Mutations in an antibody Fv designed against a DUF1048 domain-containing protein from Bacillota

Target sequence: MNFWEKITGSDMTKEMKTFESRAKKLPADYQTAWKQINANLWPHSDFTGRNLMPILDGVLGLLEETAADGQRVQEVLGDDIKGFCSALAGEEGAKVLSRQVARAAQQ

Starting Fv, numbered sequentially along each chain: VH: EVQLVESGGGLVQPGGSLRLSCAASGFTVSKYAMTWVRQAPGKGLEWIGYILGDGGDTYYASWAKSRSTISRDTSKNTVYLQMGSLRAEDMAVYYCARTQQGDPDFAFAWGQGTTVTVSS VL: AIRMTQSPSSFSASTGDRVTITCQASESIDTFASWYQQKPGKAPKLLIYYDYILHSGVPSRFSGSGSGTDFTLTISSLQPEDFATYYCAQVDYSDDIRTVFGGGTKVEIK

In silico complex, binder last:
């Protein structure tokens, strides 16, 4: 990644393409959830959008693990994806994600 | 509320120059990539150039490089487009738009535009 | 530099119709498309970014998709306020940085 890519945002574009490639490998219900998550997270971006990159990576990892375990996506994410995304974007987003990992492990 | 207001359009002579302003409110202009786009009557959108937020680096369409300058004045929260050697094909509505510094692909906010007419 | 070929250039439709607009890039450049709506005498407005993410306030009847060089905007049930011209765009980083717009698609009332 060179200086131009950071200044122009192409490093973030490459990261987003990687996320989309990973999401395409998920079952269909998880792919639908991934699109809903993006639709509800991007309103919380900072002025660069970079604040979302670690959040998206964490959520995608959760989806990959729980899909591999054969769980239903609603059991992992709950019924309120908009609220889940608002909480993820907040200052305690890491705790929110850790709680969902723990819930998925109990299922 | 994010707002962008272009001004400085009007009638210009061939071979003359223009200096357009884009006054921003609701955000700090130096924190975002800002772009100029034009639209000739009955035609599509044509990109002119960017000014990046952090360092203020500029990029131009190849046709615009030799005769255009995009700049900003952070104390006035304003972006400028200067263009010289004007021709009939430069007659257009000129828009400014805000993109994101991290991703200049997307123009999230647009001004209403200012019209430049080049006399024949 | 890439070209964006948008089709159709115009068409007539009725309220309630499903409308599909396509853009084709001359080559894949590993970036995302965005879509803009423009009404006569008005500035463009962002509809969709990252191929499929709706901008704030955009109705859910709008959707987008993209794969390789092919990008699509769909309006599932056309409403009176949707009669407008639509533009796709990508940023080409391969040489100098540039935004490339499609030629536009005018959606008219039948």
């Amino acid at each position: 990644m060179n200086f131009w890519e950071k200044i122009t945002g192409s490093d973030m574009t490459k990261e987003m393409k990687t996320f989309e490639s990973r999401a395409k490998k998920l079952p269909a219900d998880y792919q639908t959830a991934w699109k809903q998550i993006n639709a509800n997270l991007w309103p919380h971006s900072d002025f660069t959008g970079r604040n979302l990159m670690p959040i998206l990576d964490g959520v995608l990892g959760l989806l990959e693990e729980t899909a591999a375990d054969g769980q239903r996506v609603q059991e992992v994410l709950g019924d309120d994806i908009k609220g889940f995304c608002s909480a993820l974007a907040g200052e305690e987003g890491a705790k929110v994600l850790s709680r969902q990992v723990a819930r998925a492990a109990q299922q | 509320e994010v707002q962008l207001v272009e001004s400085g359009g009007g009638l210009v002579q061939p071979g003359g120059s223009l200096r357009l302003s884009c006054a921003a409110s609701g955000f700090t202009v130096s924190k975002y990539a800002m772009t100029w786009v034009r639209q000739a009557p009955g035609k599509g959108l044509e990109w002119i150039g960017y000014i990046l937020g952090d360092g203020g680096d500029t990029y131009y369409a190849s046709w615009a490089k030799s005769r255009s300058t995009i700049s900003r004045d952070t104390s006035k929260n304003t972006v400028y487009l200067q263009m010289g050697s004007l021709r009939a094909e430069d007659m257009a509505v000129y828009y400014c738009a805000r993109t994101q510094q991290g991703d200049p692909d997307f123009a999230f906010a647009w001004g209403q535009g200012t019209t430049v007419t080049v006399s024949s | 530099a890439i070209r964006m070929t948008q089709s159709p250039s115009s068409f007539s439709a009725s309220t309630g119709d499903r409308v599909t607009i396509t853009c084709q890039a001359s080559e894949s450049i590993d970036t995302f498309a965005s879509w803009y709506q423009q009404k006569p005498g008005k500035a463009p407005k962002l509809l969709i970014y990252y191929d499929y993410i709706l901008h704030s306030g955009v109705p859910s009847r709008f959707s987008g998709s993209g794969s390789g060089t092919d990008f699509t905007l769909t309006i599932s049930s056309l409403q009176p306020e949707d009669f407008a011209t639509y533009y796709c765009a990508q940023v080409d980083y391969s040489d100098d940085i540039r935004t490339v717009f499609g030629g536009g698609t005018k959606v008219e009332i039948k």

All structures and effects on binding were model predictions, not measurements.

1. Heavy-chain Q101N and G102K with light-chain Y49P and Y50V gave a predicted affinity far below that of the starting design, the initial template. Both tyrosines had packed against target W42, and Y50 also against target M16. The candidate had no reliable pose, possibly because proline and valine offered too little hydrophobic surface.

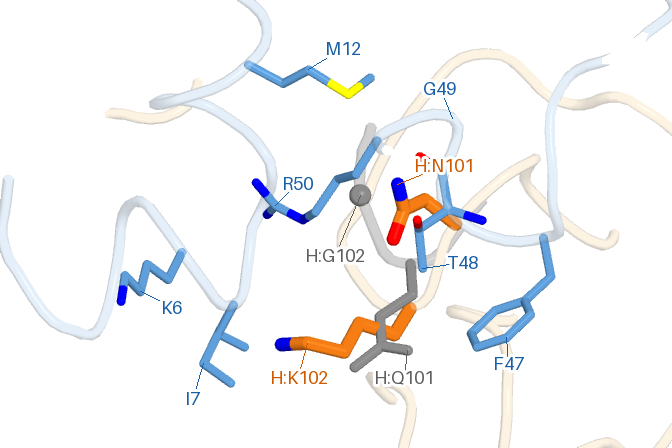
Heavy-chain Q101N and G102K overlaid on the template pose near target M12, F47 and R50, with old side chains gray, new ones orange and target residues blue. Throughout, dashed lines are the polar contacts of just the one model drawn; only those that persist from model to model count as bonds in the text.

2. Given heavy-chain Q101I and P104Q with light-chain F32W and I97S, the Fv was expected to bind worse. Light-chain W32 kept the phenylalanine's contacts and hydrogen-bonded to the target T13 backbone, while heavy-chain I101 packed against target T48. However, the polar replacements for proline and isoleucine left target T8, and heavy-chain L52 lost target I7, which may have outweighed the gains.

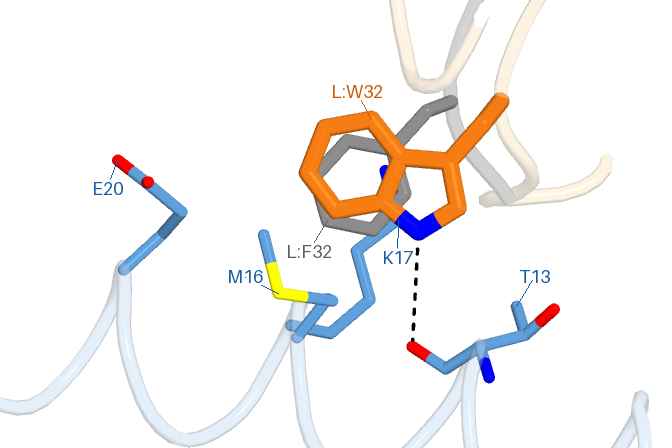
Light-chain F32W with target T13, M16, K17 and E20.

3. With heavy-chain Y32D and light-chain F32R and I53V, the modelled candidate greatly underperformed the template. The original residues had covered, respectively, target F47, the helical face from T13 to E20, and N38 and W42. No dependable pose emerged; charged groups were probably poor substitutes for the aromatic rings.

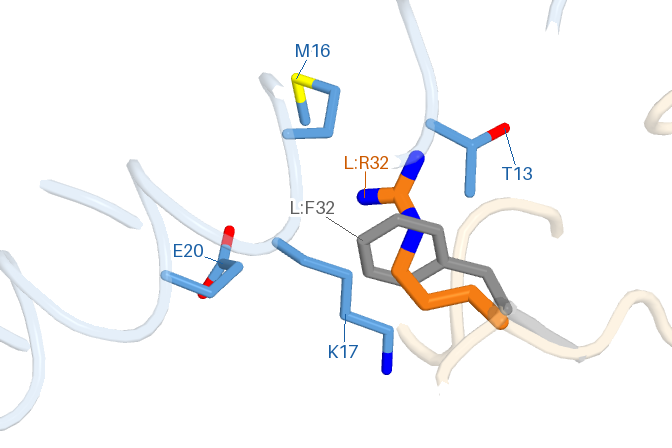
Light-chain F32R overlaid on the template pose beside target T13, M16, K17 and E20.

4. Heavy-chain Y32M and light-chain F32L sharply compromised predicted affinity. Both replaced rings with aliphatic side chains, and the complex could not be modelled with confidence. Hydrophobicity alone was apparently insufficient at one or both positions.

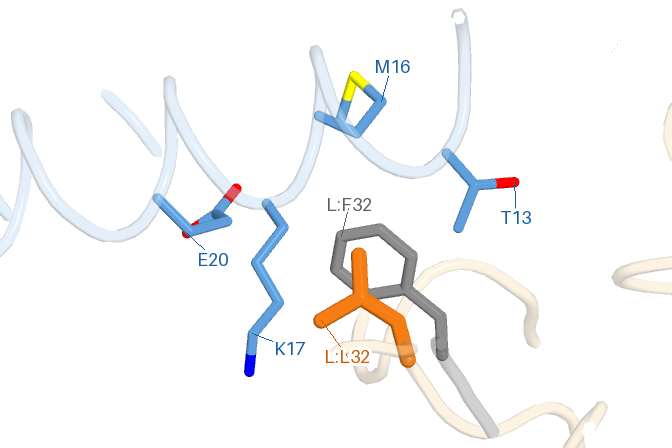
Light-chain F32L with target T13, M16, K17 and E20.

5. Given heavy-chain L52W and light-chain Y52F, the Fv was predicted to bind far worse. The leucine had rested against target I7, while the tyrosine had hydrogen-bonded to target E20 and packed against E20, K35 and N38. Either the added bulk or the missing hydroxyl could explain why the pose became uncertain.

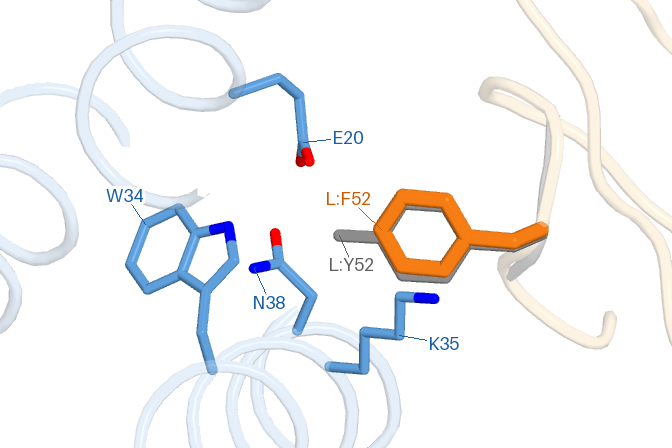
Light-chain Y52F overlaid on the template pose beside target E20, K35 and N38.

6. With heavy-chain Q100N, G102F and D103L, computed binding fell far short of the template's, and no credible pose remained. In this CDR-H3 loop, D103 had packed against target M12, while G102 had skirted target T8, G9 and R50. A large ring may not have fitted in place of glycine.

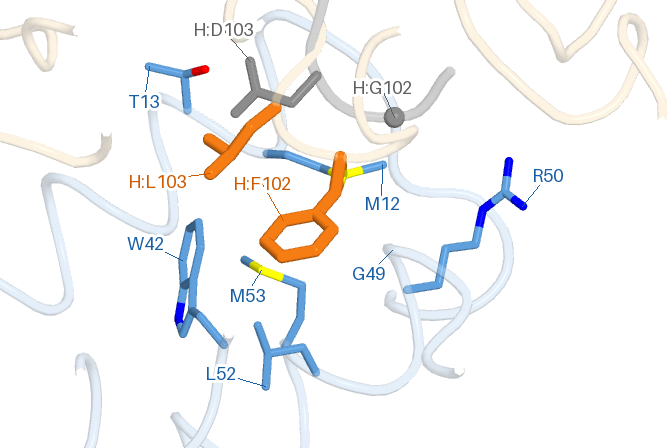
Heavy-chain G102F and D103L near target M12, W42 and R50.

7. Heavy-chain K31D and Y32I improved predicted affinity, and this candidate became the template. Neither residue at position 31 made a persistent contact, and isoleucine kept the tyrosine's packing against target F47. Heavy-chain Q100 now also packed against F47 and hydrogen-bonded to its backbone, suggesting an indirect benefit from the pair.

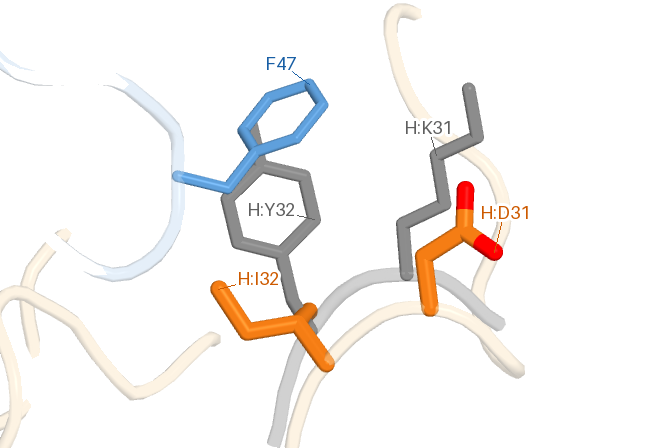
Heavy-chain Y32I and K31D near target F47.

8. Given light-chain Y93L and D95G, the Fv was expected to bind worse. The CDR-L3 tyrosine had packed against target W4 and S10, whereas leucine only grazed the target, probably lacking the ring's reach. The glycine merely brushed target W4, and heavy-chain Q100 lost its hold on target F47.

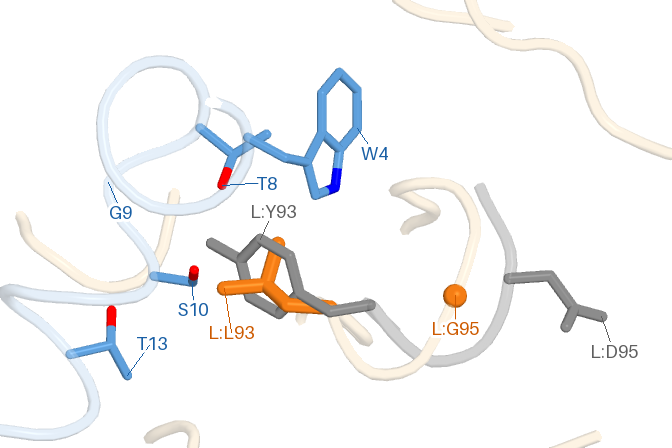
Light-chain Y93L and D95G near target W4, T8 and S10.

9. With heavy-chain G102D and P104A and light-chain F32M and Y50V, the modelled candidate greatly underperformed the template. Light-chain V50 retained target M16 and W42, but light-chain M32 missed target E20 and heavy-chain A104 left target T8. The pose shifted, breaking the backbone hydrogen bond between light-chain T31 and target K17. A new one from heavy-chain D102 to target R50 apparently did not compensate.

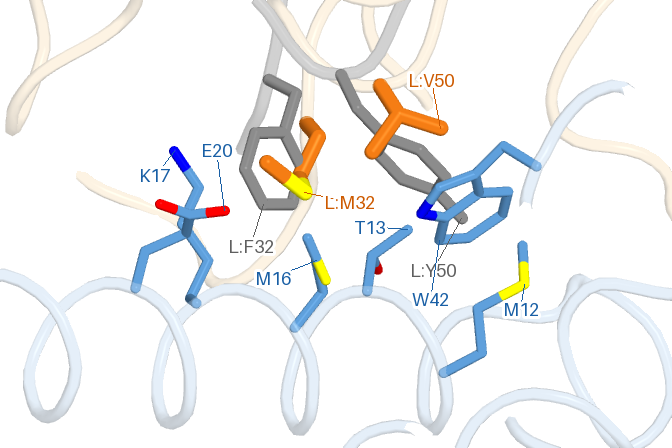
Light-chain F32M and Y50V with target M16, K17, E20 and W42.

10. Heavy-chain Q100M, D103P and D105E improved predicted affinity and were carried forward. Methionine gave up the glutamine's hydrogen bond and packing at target F47, but proline packed against target G9. Glutamate, a methylene longer than aspartate, reached target T13 to pack and hydrogen-bond. Light-chain Y93 also gained target T8, although light-chain D30 lost target K17. Closer contact around target T8 to T13 plausibly outweighed the losses.

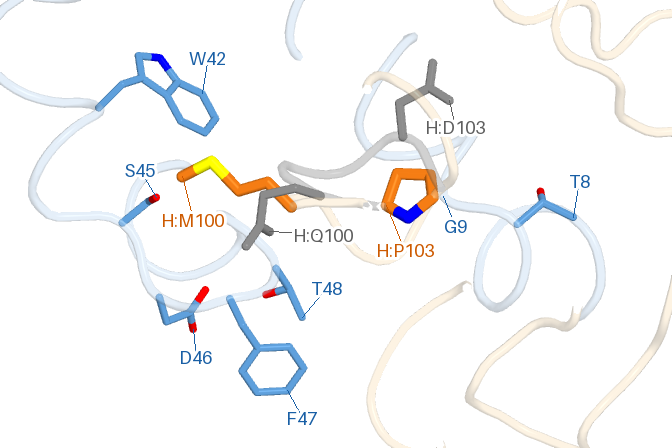
Heavy-chain Q100M and D103P near target G9, D46 and F47.

11. Given heavy-chain A33L and G55D, the Fv was predicted to bind far worse. Leucine only brushed target F47, and aspartate found no lasting partner. Although heavy-chain P104 gained target W42, heavy-chain L52 lost target T8, heavy-chain Y59 lost its hydrogen bond to target W4, and heavy-chain E105 stopped packing against target T13. The disruption appeared indirect, perhaps through altered loop shape.

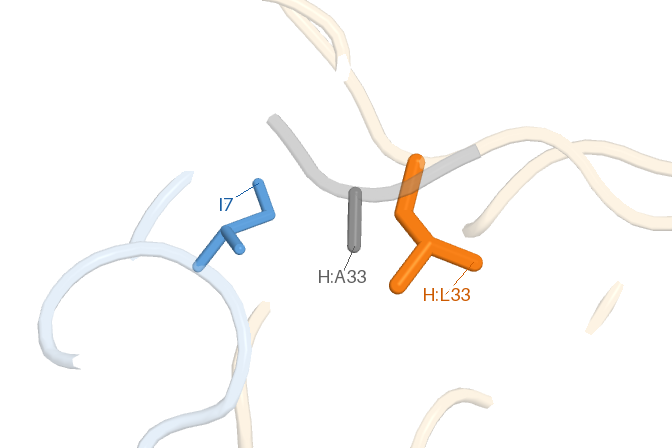
Heavy-chain A33L near target I7.

12. With heavy-chain D31W, Y59F and E105K and light-chain Y52S, computed binding fell far below the template's, without a reliable pose. Heavy-chain D31 had by then packed against target F47. The other mutations replaced side chains that had hydrogen-bonded to target W4, T13, E20 and N38, a likely source of the decline.

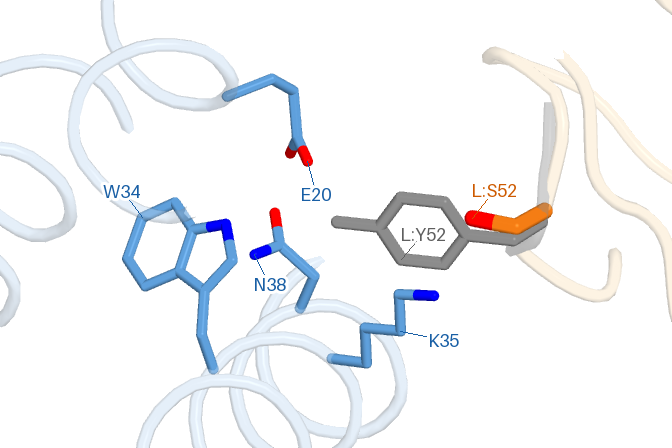
Light-chain Y52S overlaid on the template pose beside target E20, K35 and N38.

13. Heavy-chain D54E with light-chain D30P, F32I and I53V severely compromised predicted affinity. The Fv adopted a different pose in which the new residues only skimmed the target. Heavy-chain position 54 left target I7, light-chain position 53 left target N38, A39 and W42, and light-chain position 32 left the T13 to E20 face, again suggesting that this face favored a ring.

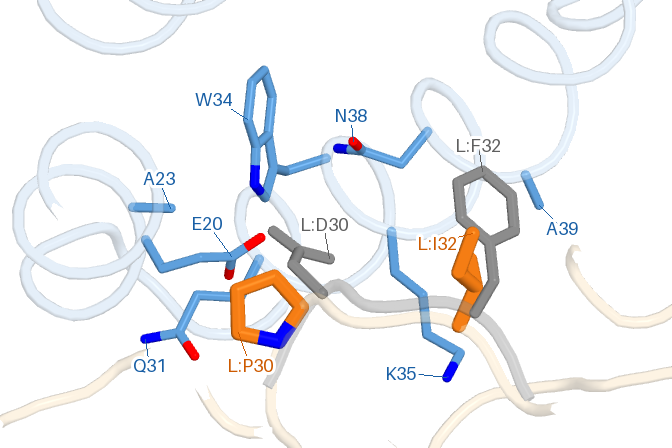
Light-chain F32I and D30P near target E20, K35 and N38, with the earlier Fv overlaid on the new pose.

14. Given heavy-chain D54N, Y59E and R98N with light-chain Y93R, the Fv was expected to bind worse. Light-chain R93 hydrogen-bonded to target T13 but lacked the tyrosine's packing against target W4 and T8. Heavy-chain E59 lost the bond to W4, and heavy-chain N54 and L52 no longer packed against target I7. New contacts at target F47, including one from heavy-chain N98, seemed insufficient to offset these losses.

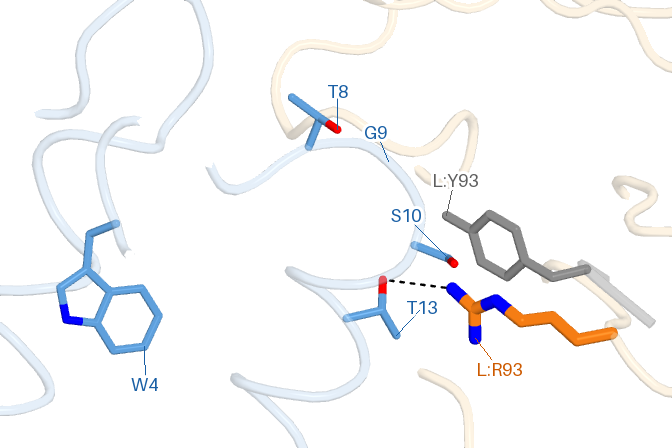
Light-chain Y93R with target W4, T8, S10 and T13.

15. With heavy-chain A33L, T99G and F108G and light-chain H55Q, the modelled candidate outperformed the template and replaced it. Of the new residues, only leucine touched the target, lightly, at I7 and T8. The pose shifted so that heavy-chain D54, P103 and P104 packed against target F3, W42 and G9, respectively, while heavy-chain E105 and light-chain I53 shed packing against target T13 and N38. The glycines may have let CDR-H3 resettle. A33L had also appeared in candidate 11, so its own contribution remained unclear.

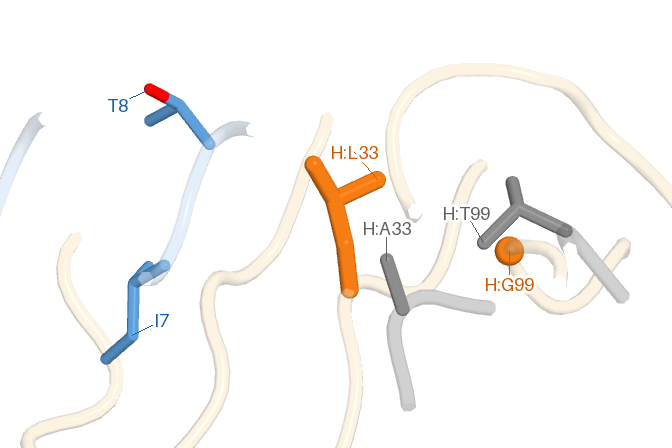
Heavy-chain A33L and T99G near target I7 and T8.

16. Heavy-chain G53K and light-chain D96N lowered predicted affinity. Lysine packed against target I7, which glycine had only grazed, and asparagine lost a faint contact with target W4. In a shifted pose, heavy-chain D57 formed a salt bridge with target K6 and heavy-chain Y50 packed against target F3. Heavy-chain D54, Y59 and P104, however, lost target F3, W4 and G9, apparently the costlier change.

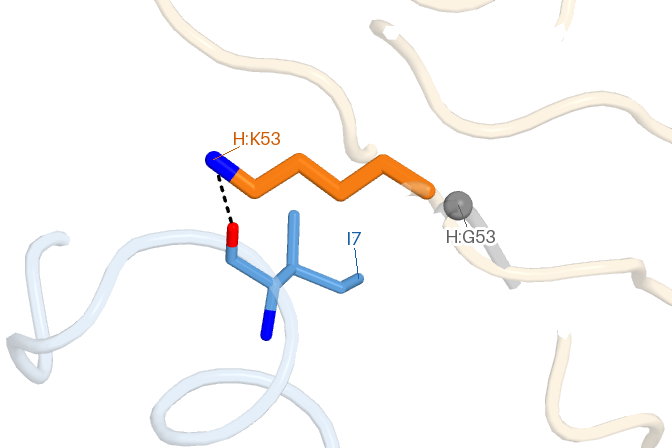
Heavy-chain G53K beside target I7.

17. Given heavy-chain G102T with light-chain Y52Q and D96F, the Fv was predicted to bind far worse and could not be placed with confidence. The glycine had lain close to target M12, T48 and G49, and the aspartate had brushed target W4. Crowding at the former site, or loss of the tyrosine's hydrogen bond and packing around target E20, may have been responsible.

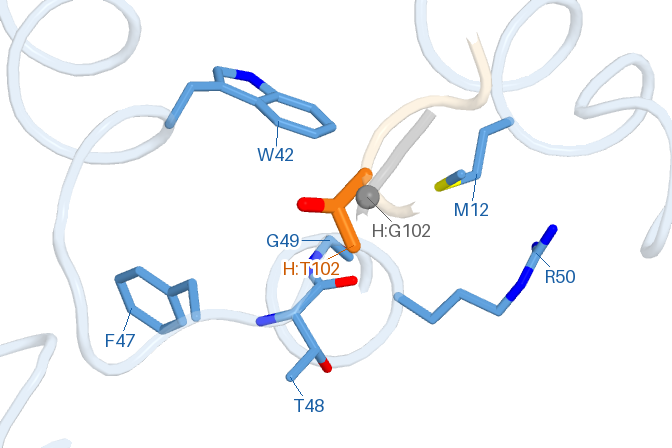
Heavy-chain G102T overlaid on the template pose near target M12, T48 and G49.

Candidate 15 was the best design overall, with a confidently modelled interface and predicted binding far better than at the start. It combined heavy-chain K31D, Y32I, A33L, T99G, Q100M, D103P, D105E and F108G with light-chain H55Q.

Final Fv: VH: EVQLVESGGGLVQPGGSLRLSCAASGFTVSDILMTWVRQAPGKGLEWIGYILGDGGDTYYASWAKSRSTISRDTSKNTVYLQMGSLRAEDMAVYYCARGMQGPPEFAGAWGQGTTVTVSS VL: AIRMTQSPSSFSASTGDRVTITCQASESIDTFASWYQQKPGKAPKLLIYYDYILQSGVPSRFSGSGSGTDFTLTISSLQPEDFATYYCAQVDYSDDIRTVFGGGTKVEIK

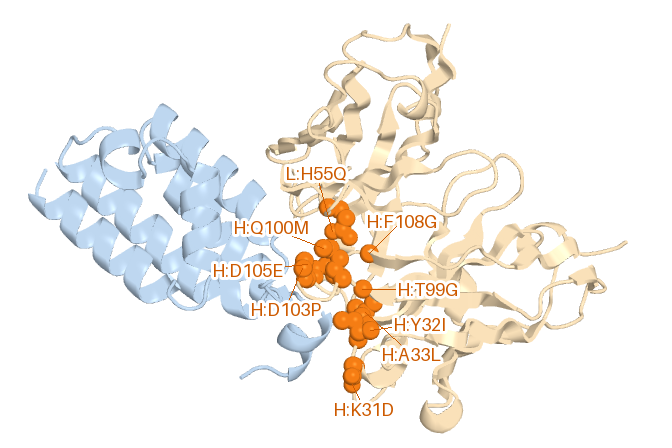
The final complex, with the target pale blue, the Fv pale orange and side chains differing from the start as orange spheres.

The predictions favored aromatic light-chain residues against the target helices: F32 across target T13, M16, K17 and E20, Y49 and Y50 against target W42, and Y52 along target K35 and N38, with a hydroxyl for target E20. Light-chain I53 added hydrophobic packing at target W42, and light-chain T31 a backbone hydrogen bond to target K17. Near the target's N terminus, they favored hydrophobic cover for W4, I7 and T8 from light-chain Y93 and I97 and heavy-chain L52, with heavy-chain Y59 hydrogen-bonding to W4 and heavy-chain D54 against target F3. In CDR-H3, they favored prolines at 103 and 104 against target W42 and G9, and a glutamate at 105 long enough to reach target T13.

The predictions disfavored replacing light-chain F32, Y50, Y52 or Y93, adding a side chain at heavy-chain G102, or trading contacts at target W4 to T8 for ones at target F47. Because every candidate combined mutations, these preferences remained inferences from groups of changes.